# Substitutions in a nanobody designed against Meloidogyne major sperm protein

The nanobody covers a patch of β-strands and adjoining loops on the major sperm protein of the nematode Meloidogyne. This surface mixes aromatic and aliphatic side chains with polar and charged ones. All structures and effects on binding described here come from computational prediction, not from laboratory measurement.

Target sequence: MESLSISPTIARCLSEGDHFYISIRNEGETRFAFKIKISNTAYYKVSENYGFVNPTSTKIIGILRLNGRPGNTKLCVCFATTQPNETQTPNSIIPQGSDGEFYKLIILKAVPHFEQNNALSNSVSDD

Starting nanobody sequence: DVQLQASGGGSVQAGGSLRLSCVASQNLDPNAPAGWYRQVPGSQRERVALILFDLTGYAGSVEGRFTISRDNAKNSIYLQMNNLKPEDSAVYYCRAESGGDYWGQGTQVTVSS

The two are predicted to dock like this:
């Protein structure tokens, strides 16, 4: 559990369109299948919805933010332990409707370009 | 040290099509972000299309009309522009974020009504 980590735990992006990465870092000796679930798929595309992360490896996943409403979205990475010689697909190991054995959460925060660039200036403070 | 060469611009009547090409001087990371931007004089450069891995995203004003693609074997990024409108007239720039942030020199697109 502690040898498997996800970063970042909070990802900020522009609601009008953006891209960023998340990483699944496996520093242990256990192979994991993973599945990505997003609470609002209308605004996000993910480069790999299912996959494996091998021992001592890092999986990089690209996230594309589509133009849409600002707000927060939950991204869950669901995991299941697999054998080194596993031949089943990750989709078979963590089927639709399953949350796997455990999960890790990332909060996706989409903010408008105006608010991201002008957050401090909206306080109307003179220096 | 990576150079991007943009081409394929030109003049076309409204409703027409153009295909922009952008060729890199060296191999690009096949998973790195690449995109097309456009700029009208006096305005900020606008994001038009982005490709990340195999994912594609577009500005709302071009959704359904433009298609970004890439051919990693040819170190090339493309923008297919269909049903062009006069407001699409701009200089189009390609961009690749492969170990650095690289921009093409631009190619002019002019759409007449």
């Amino acid at each position: 559990m502690e040898s498997l980590s996800i970063s970042p735990t909070i990802a900020r992006c522009l609601s009008e369109g953006d891209h960023f990465y998340i990483s699944i870092r496996n520093e242990g000796e256990t192979r994991f299948a993973f599945k990505i679930k997003i609470s609002n798929t209308a605004y996000y595309k993910v480069s790999e919805n299912y996959g494996f992360v091998n021992p001592t490896s890092t999986k990089i996943i690209g996230i594309l933010r589509l133009n849409g409403r600002p707000g927060n979205t939950k991204l869950c990475v669901c995991f299941a332990t697999t054998q080194p010689n596993e031949t089943q697909t990750p989709n078979s190991i963590i089927p639709q409707g399953s949350d796997g054995e455990f999960y890790k959460l990332i909060i996706l925060k989409a903010v408008p370009h105006f608010e991201q660039n002008n957050a401090l200036s909206n306080s109307v403070s003179d220096d | 040290d990576v150079q991007l060469q943009a081409s394929g611009g030109g003049s076309v009547q409204a409703g027409g099509s153009l295909r922009l090409s952008c060729v890199a001087s060296q191999n690009l990371d096949p998973n790195a972000p690449a995109g097309w931007y456009r700029q009208v004089p006096g305005s900020q450069r606008e994001r038009v299309a982005l490709i990340l891995f195999d994912l594609t995203g577009y500005a709302g004003s071009v959704e359904g009309r433009f298609t970004i693609s890439r051919d990693n074997a040819k170190n090339s990024i493309y923008l297919q522009m269909n049903n062009l409108k006069p407001e699409d007239s701009a200089v189009y720039y390609c961009r690749a974020e492969s170990g650095g942030d690289y921009w093409g020199q631009g190619t002019q697109v002019t759409v007449s009504s």

Residues are numbered sequentially along each chain, not by an antibody numbering scheme. Each variant is made from, and compared with, the best design so far, called the parent.

In the starting design, CDR2 supplies most of the contacts, through Leu50, Leu52, Phe53, Leu55 and Thr56. Pro33 of CDR1 rests on the target's His19 and Tyr21, and framework residue Arg47 hydrogen-bonds to the backbone of the target's Gly17.

## L55K

The L55K mutant is predicted to bind the target less tightly than the parent. The binder's Leu55 lies against the target's Lys45, Val46, Ser47 and Leu64, whereas the lysine variant has no reliable placement. Lysine probably replaces the branched nonpolar surface poorly, and it brings a positive charge near Lys45.

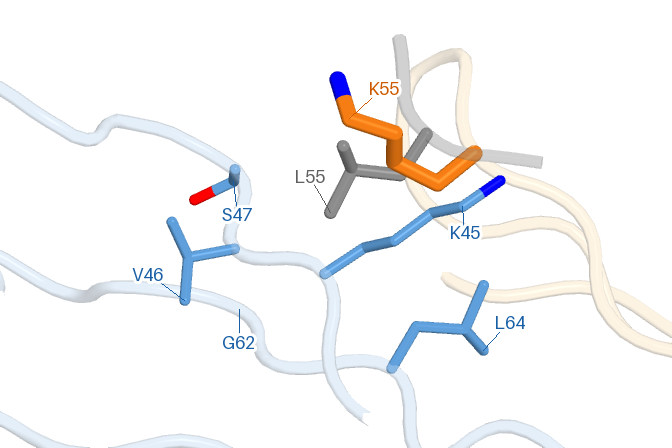
L55K beside the target's Lys45, Val46, Ser47 and Leu64, with the old side chain gray, the new one orange and target residues blue. These views use one predicted model apiece and draw its polar contacts as dashes; the description keeps to bonds found in a majority of the models.

## L50T and L52T

The L50T/L52T variant looks like a far worse binder than the parent in the prediction. In the parent, Leu50 touches the target's Leu64, and Leu52 contacts Tyr21, Gly62 and Ile63. With two shorter, more polar threonines, the binding mode becomes uncertain. Lost hydrophobic packing is a likely cause, though the two effects cannot be separated.

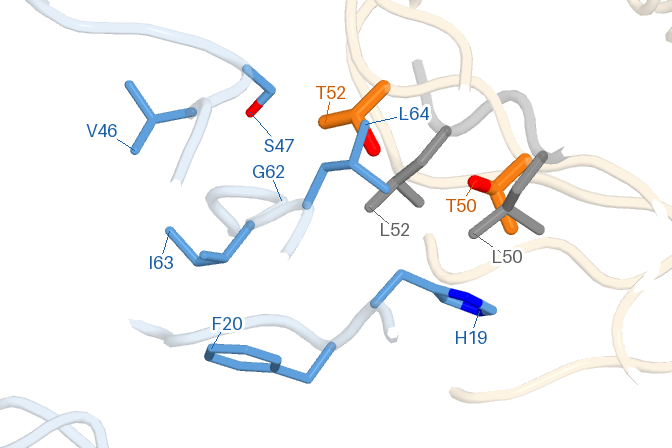
L50T and L52T near the target's His19, Phe20, Gly62, Ile63 and Leu64.

## L55E

Next comes L55E, which is computed to hurt binding severely. Glutamate could in principle pair with the target's Lys45, but no dependable complex emerges. The cost of placing a carboxylate where leucine meets the target's Val46 and Leu64 probably outweighs any such attraction.

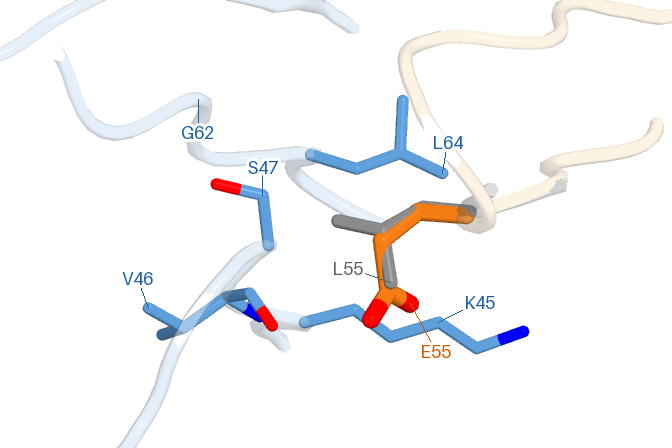
L55E, laid onto the parent's pose, with the target's Lys45, Val46, Ser47 and Leu64.

## L50W and L55P

The combination of L50W and L55P is predicted to be highly unfavorable for binding. Both parental leucines touch the target's Leu64, and the variant has no well-defined pose. Tryptophan may crowd the interface, while proline shortens the side chain and constrains the CDR2 backbone. Either or both could be responsible.

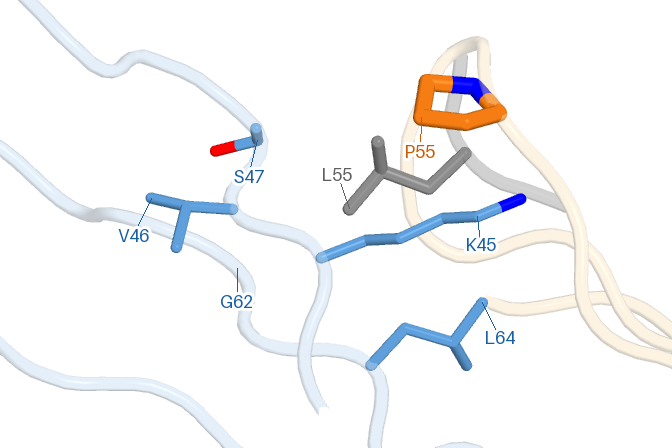
L55P, laid onto the parent's pose, with the target's Lys45, Val46, Ser47 and Leu64.

## L52Q

According to the prediction, the L52Q mutant should bind more weakly than the parent. Glutamine is close to leucine in size, but it brings a polar amide to the site beside the target's Tyr21, Gly62 and Ile63. The variant cannot be placed with confidence, which suggests that this site favors a nonpolar side chain.

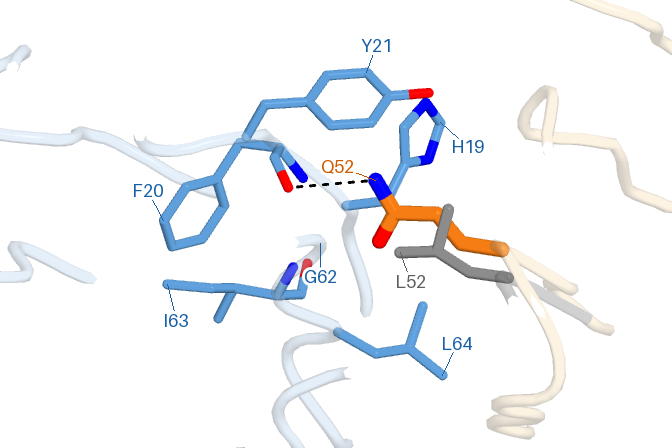
L52Q among the target's His19, Phe20, Tyr21, Gly62, Ile63 and Leu64.

## F53M

The modelled F53M variant looks like a poorer binder than the parent. The binder's Phe53 lies against the target's Tyr21, Ser47 and Gly62, and with methionine the pose is uncertain. Both residues are hydrophobic, so the flat, rigid ring may be what matters, perhaps because glycine leaves room for it to approach the strand.

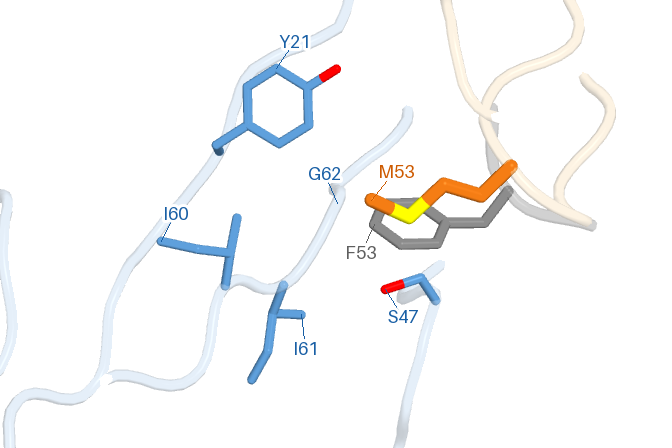
F53M near the target's Tyr21, Ser47, Ile60 and Gly62.

## D54H and G57L

Taken together, D54H and G57L are predicted to help binding. The binder's Asp54 has no stable contact with the target, whereas His54 rests against Ser47. Gly57 only grazes the target's Leu64 and Leu66, whereas Leu57 packs against Leu66.

Elsewhere, the binder's Arg47 gains packing against Gly17 and Leu52 reaches Leu64, while Pro33 loses Tyr21 and Leu50 loses Leu64. Engaging two underused positions plausibly explains the gain, but neither substitution can be credited alone. Both are carried into the new parent.

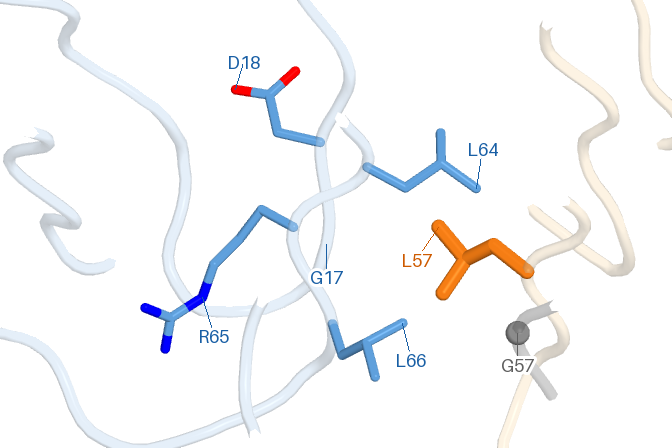
G57L beside the target's Gly17, Asp18, Leu64 and Leu66.

## L57M

L57M is computed to be favorable for binding. Leu57 contacts only the target's Leu66, while Met57 keeps that contact and adds Asp18 and Leu64. The longer, unbranched side chain appears to fit across more of this surface while remaining nonpolar. This variant becomes the parent.

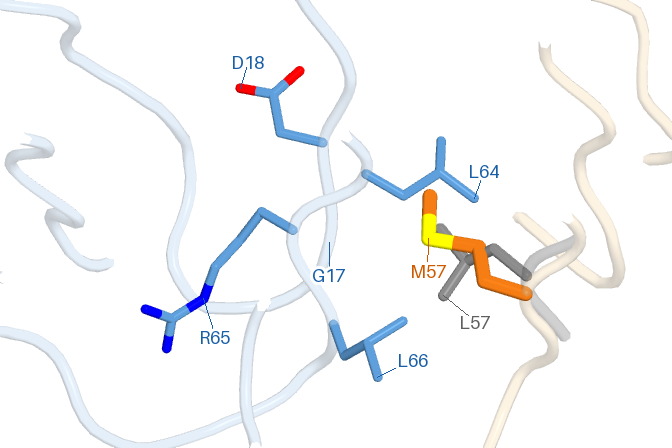
L57M beside the target's Asp18, Leu64 and Leu66.

## N31W

The N31W mutant is expected to bind less tightly than the parent. Asn31, in CDR1, makes only marginal contact with the target's Tyr21. Trp31 packs against that tyrosine and forms a backbone hydrogen bond with it. These added contacts do not explain the decline, and the parent retains asparagine.

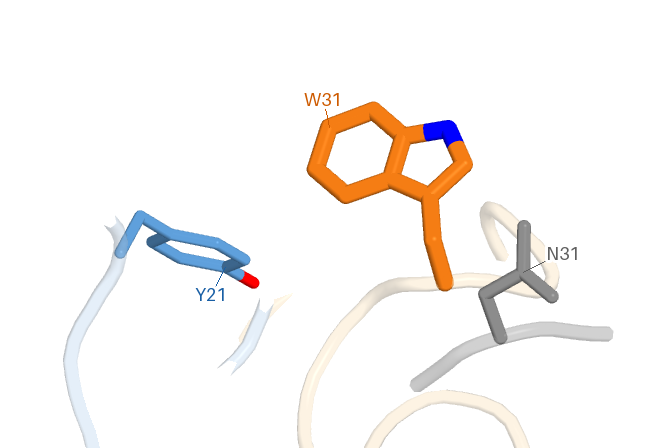
N31W next to the target's Tyr21.

## L55D

In the prediction, the L55D variant looks like a much weaker binder than the parent. Leucine's packing against the target's Lys45, Val46, Ser47 and Leu64 gives way to an unresolved binding mode. Aspartate resembles leucine in shape but is charged, so the result, like that for glutamate, points to a need for nonpolar surface here.

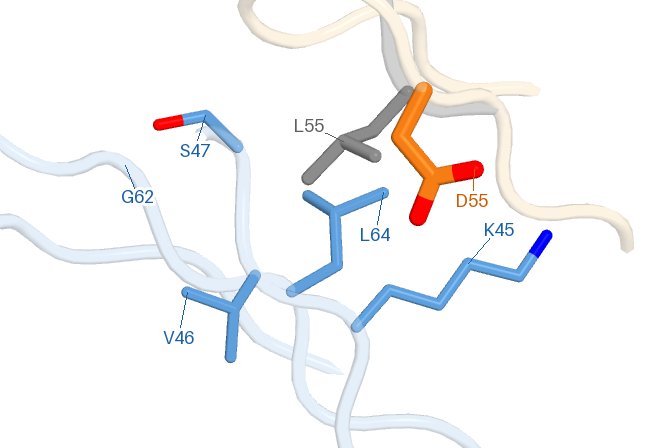
L55D, laid onto the parent's pose, with the target's Lys45, Val46, Ser47 and Leu64.

## T56R

With T56R, predicted binding is essentially unchanged. Both Thr56 and Arg56 form a backbone hydrogen bond with the target's Lys45, and arginine adds no other contact. The side chain at this position therefore seems to contribute little. The substitution is not carried forward.

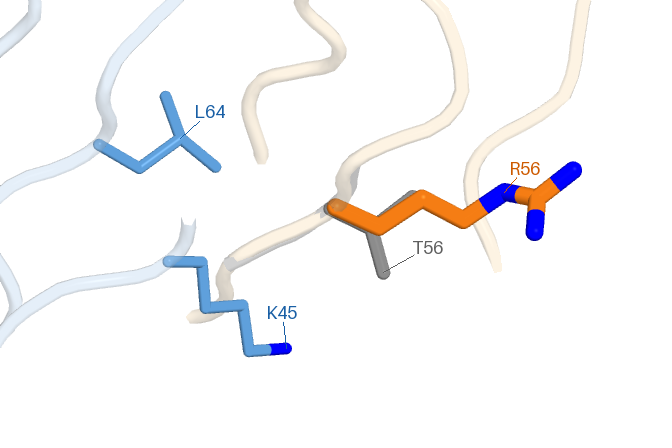
T56R near the target's Lys45 and Leu64.

## L55V

L55V is predicted to be strongly unfavorable for binding. Valine is nonpolar, yet the variant has no reliable pose. One carbon shorter and branched closer to the backbone, it probably cannot span the target's Lys45, Val46, Ser47 and Leu64 as leucine does. Hydrophobicity alone appears insufficient at this position.

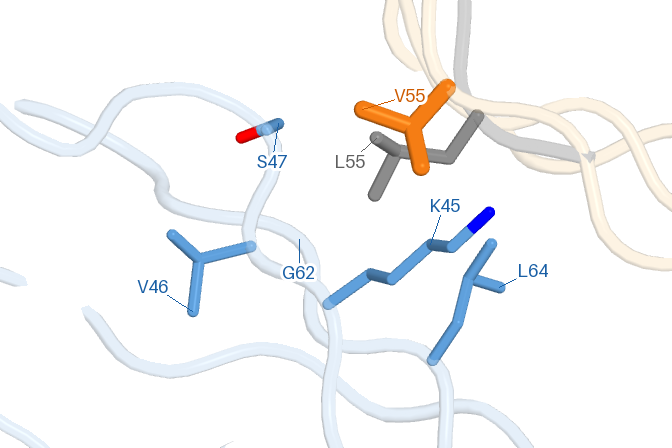
L55V with the target's Lys45, Val46, Ser47 and Leu64.

## L52R

The L52R mutant should, by the prediction, bind far more weakly than the parent. The binder's Leu52 now contacts the target's Tyr21, Gly62, Ile63 and Leu64, and the arginine variant cannot be positioned with confidence. A bulky, charged group is probably costly to bury among these residues, in keeping with the milder loss for glutamine.

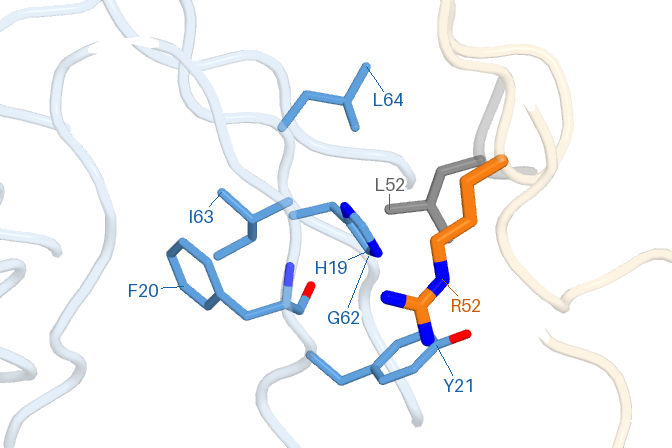
L52R, laid onto the parent's pose, among the target's Phe20, Tyr21, Gly62, Ile63 and Leu64.

## L52M

The modelled L52M variant looks like a better binder than the parent. Met52 keeps leucine's contacts with the target's Tyr21, Gly62 and Leu64, and exchanges Ile63 for Phe20. Unlike glutamine or arginine, methionine preserves the nonpolar character of the position, and its flexibility may allow a closer fit between the target's strands. This variant becomes the parent.

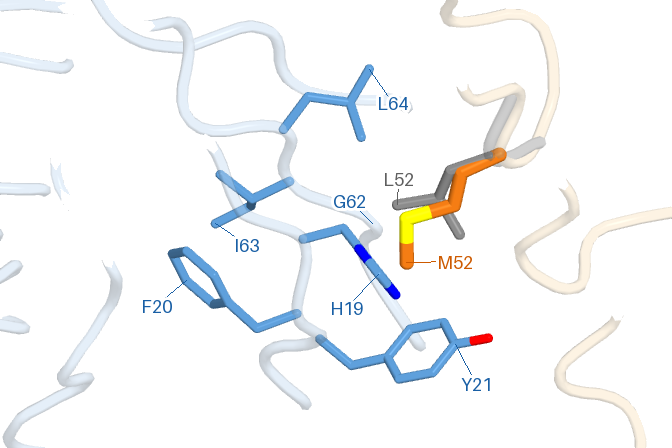
L52M among the target's Phe20, Tyr21, Gly62, Ile63 and Leu64.

## N31I

For N31I, the prediction is a large loss of binding. Ile31 forms a backbone hydrogen bond with the target's Tyr21, which Asn31 only brushes, and the binder's Met52 gains contacts with His19 and Ile63. As with tryptophan, the contacts do not account for the result. Asparagine may support the conformation of CDR1, although this is conjecture.

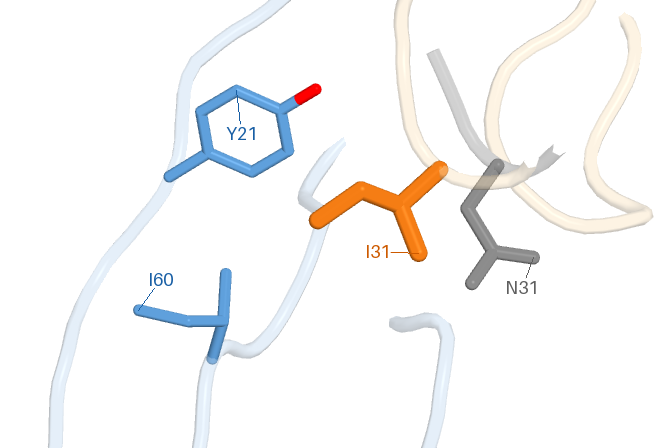
N31I near the target's Tyr21 and Ile60.

## L55F and M57L

The pairing of L55F and M57L is computed to be very unfavorable for binding. Phe55 keeps the target's Lys45 and Leu64 and gains Leu66, but loses Val46 and Ser47. Leu57 retains methionine's contacts and adds Gly17.

The binder also shifts on the target. Its Arg47 trades packing against Gly17 for a salt bridge with Asp18, Met52 gains His19, and Phe53 gains Lys45, but Met52 and Phe53 both leave Tyr21. The larger ring may displace CDR2 from that tyrosine. However, M57L also reverses an earlier gain, so the loss cannot be assigned to L55F alone.

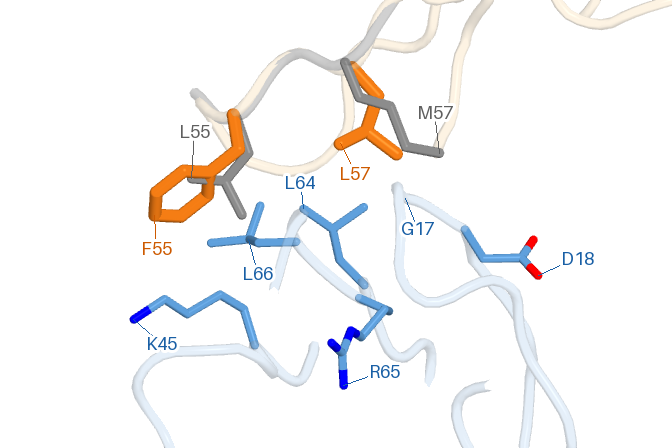
L55F and M57L, with the parent laid onto the variant's pose, near the target's Asp18, Lys45, Leu64 and Leu66.

## E97F

The E97F mutant is expected to bind much less tightly than the parent. In the parent, Glu97 of CDR3 packs against the target's His19 and hydrogen-bonds to it. Phenylalanine cannot accept that bond, and the variant has no dependable pose. Loss of the polar pairing is a likely cause, possibly compounded by the bulk of the ring.

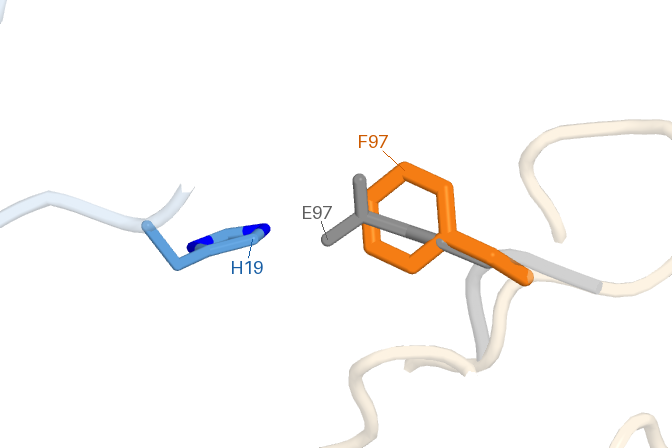
E97F, laid onto the parent's pose, beside the target's His19.

## The best design

The best design carries L52M, D54H, G57M (reached by way of leucine) and no other substitutions. It is predicted to bind far better than the starting nanobody, and its interface is modelled with confidence.

Final nanobody sequence: DVQLQASGGGSVQAGGSLRLSCVASQNLDPNAPAGWYRQVPGSQRERVALIMFHLTMYAGSVEGRFTISRDNAKNSIYLQMNNLKPEDSAVYYCRAESGGDYWGQGTQVTVSS

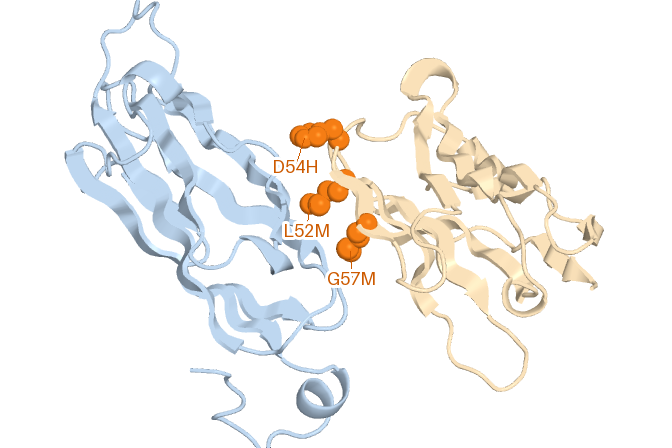
The final complex, with the target pale blue, the binder pale orange and the side chains that differ from the start shown as orange spheres.

## What the target wants from a binder

The predictions favor a largely nonpolar CDR2 fitted to the target's strands between Tyr21 and Leu66. They favor methionine at binder position 52, against Phe20, Tyr21, Gly62 and Leu64, and the phenylalanine ring at 53, against Tyr21, Ser47 and Gly62. Leucine at 55 covers Lys45, Val46, Ser47 and Leu64, and outperforms every replacement tried. Methionine at 57 spans Asp18, Leu64 and Leu66.

Around this core, the binder's Glu97 hydrogen-bonds to the target's His19, which Pro33 and Leu50 also touch, and Arg47 bonds to the backbone of Gly17. His54 rests on the target's Ser47, although its individual value is untested. Position 56 makes a backbone hydrogen bond with Lys45 and accepts either threonine or arginine.

The predictions argue against polar or charged side chains at 52, charged or shorter ones at 55, methionine at 53, and phenylalanine in place of Glu97. They also disfavor large hydrophobic replacements for Asn31, where additional contacts accompany weaker predicted binding.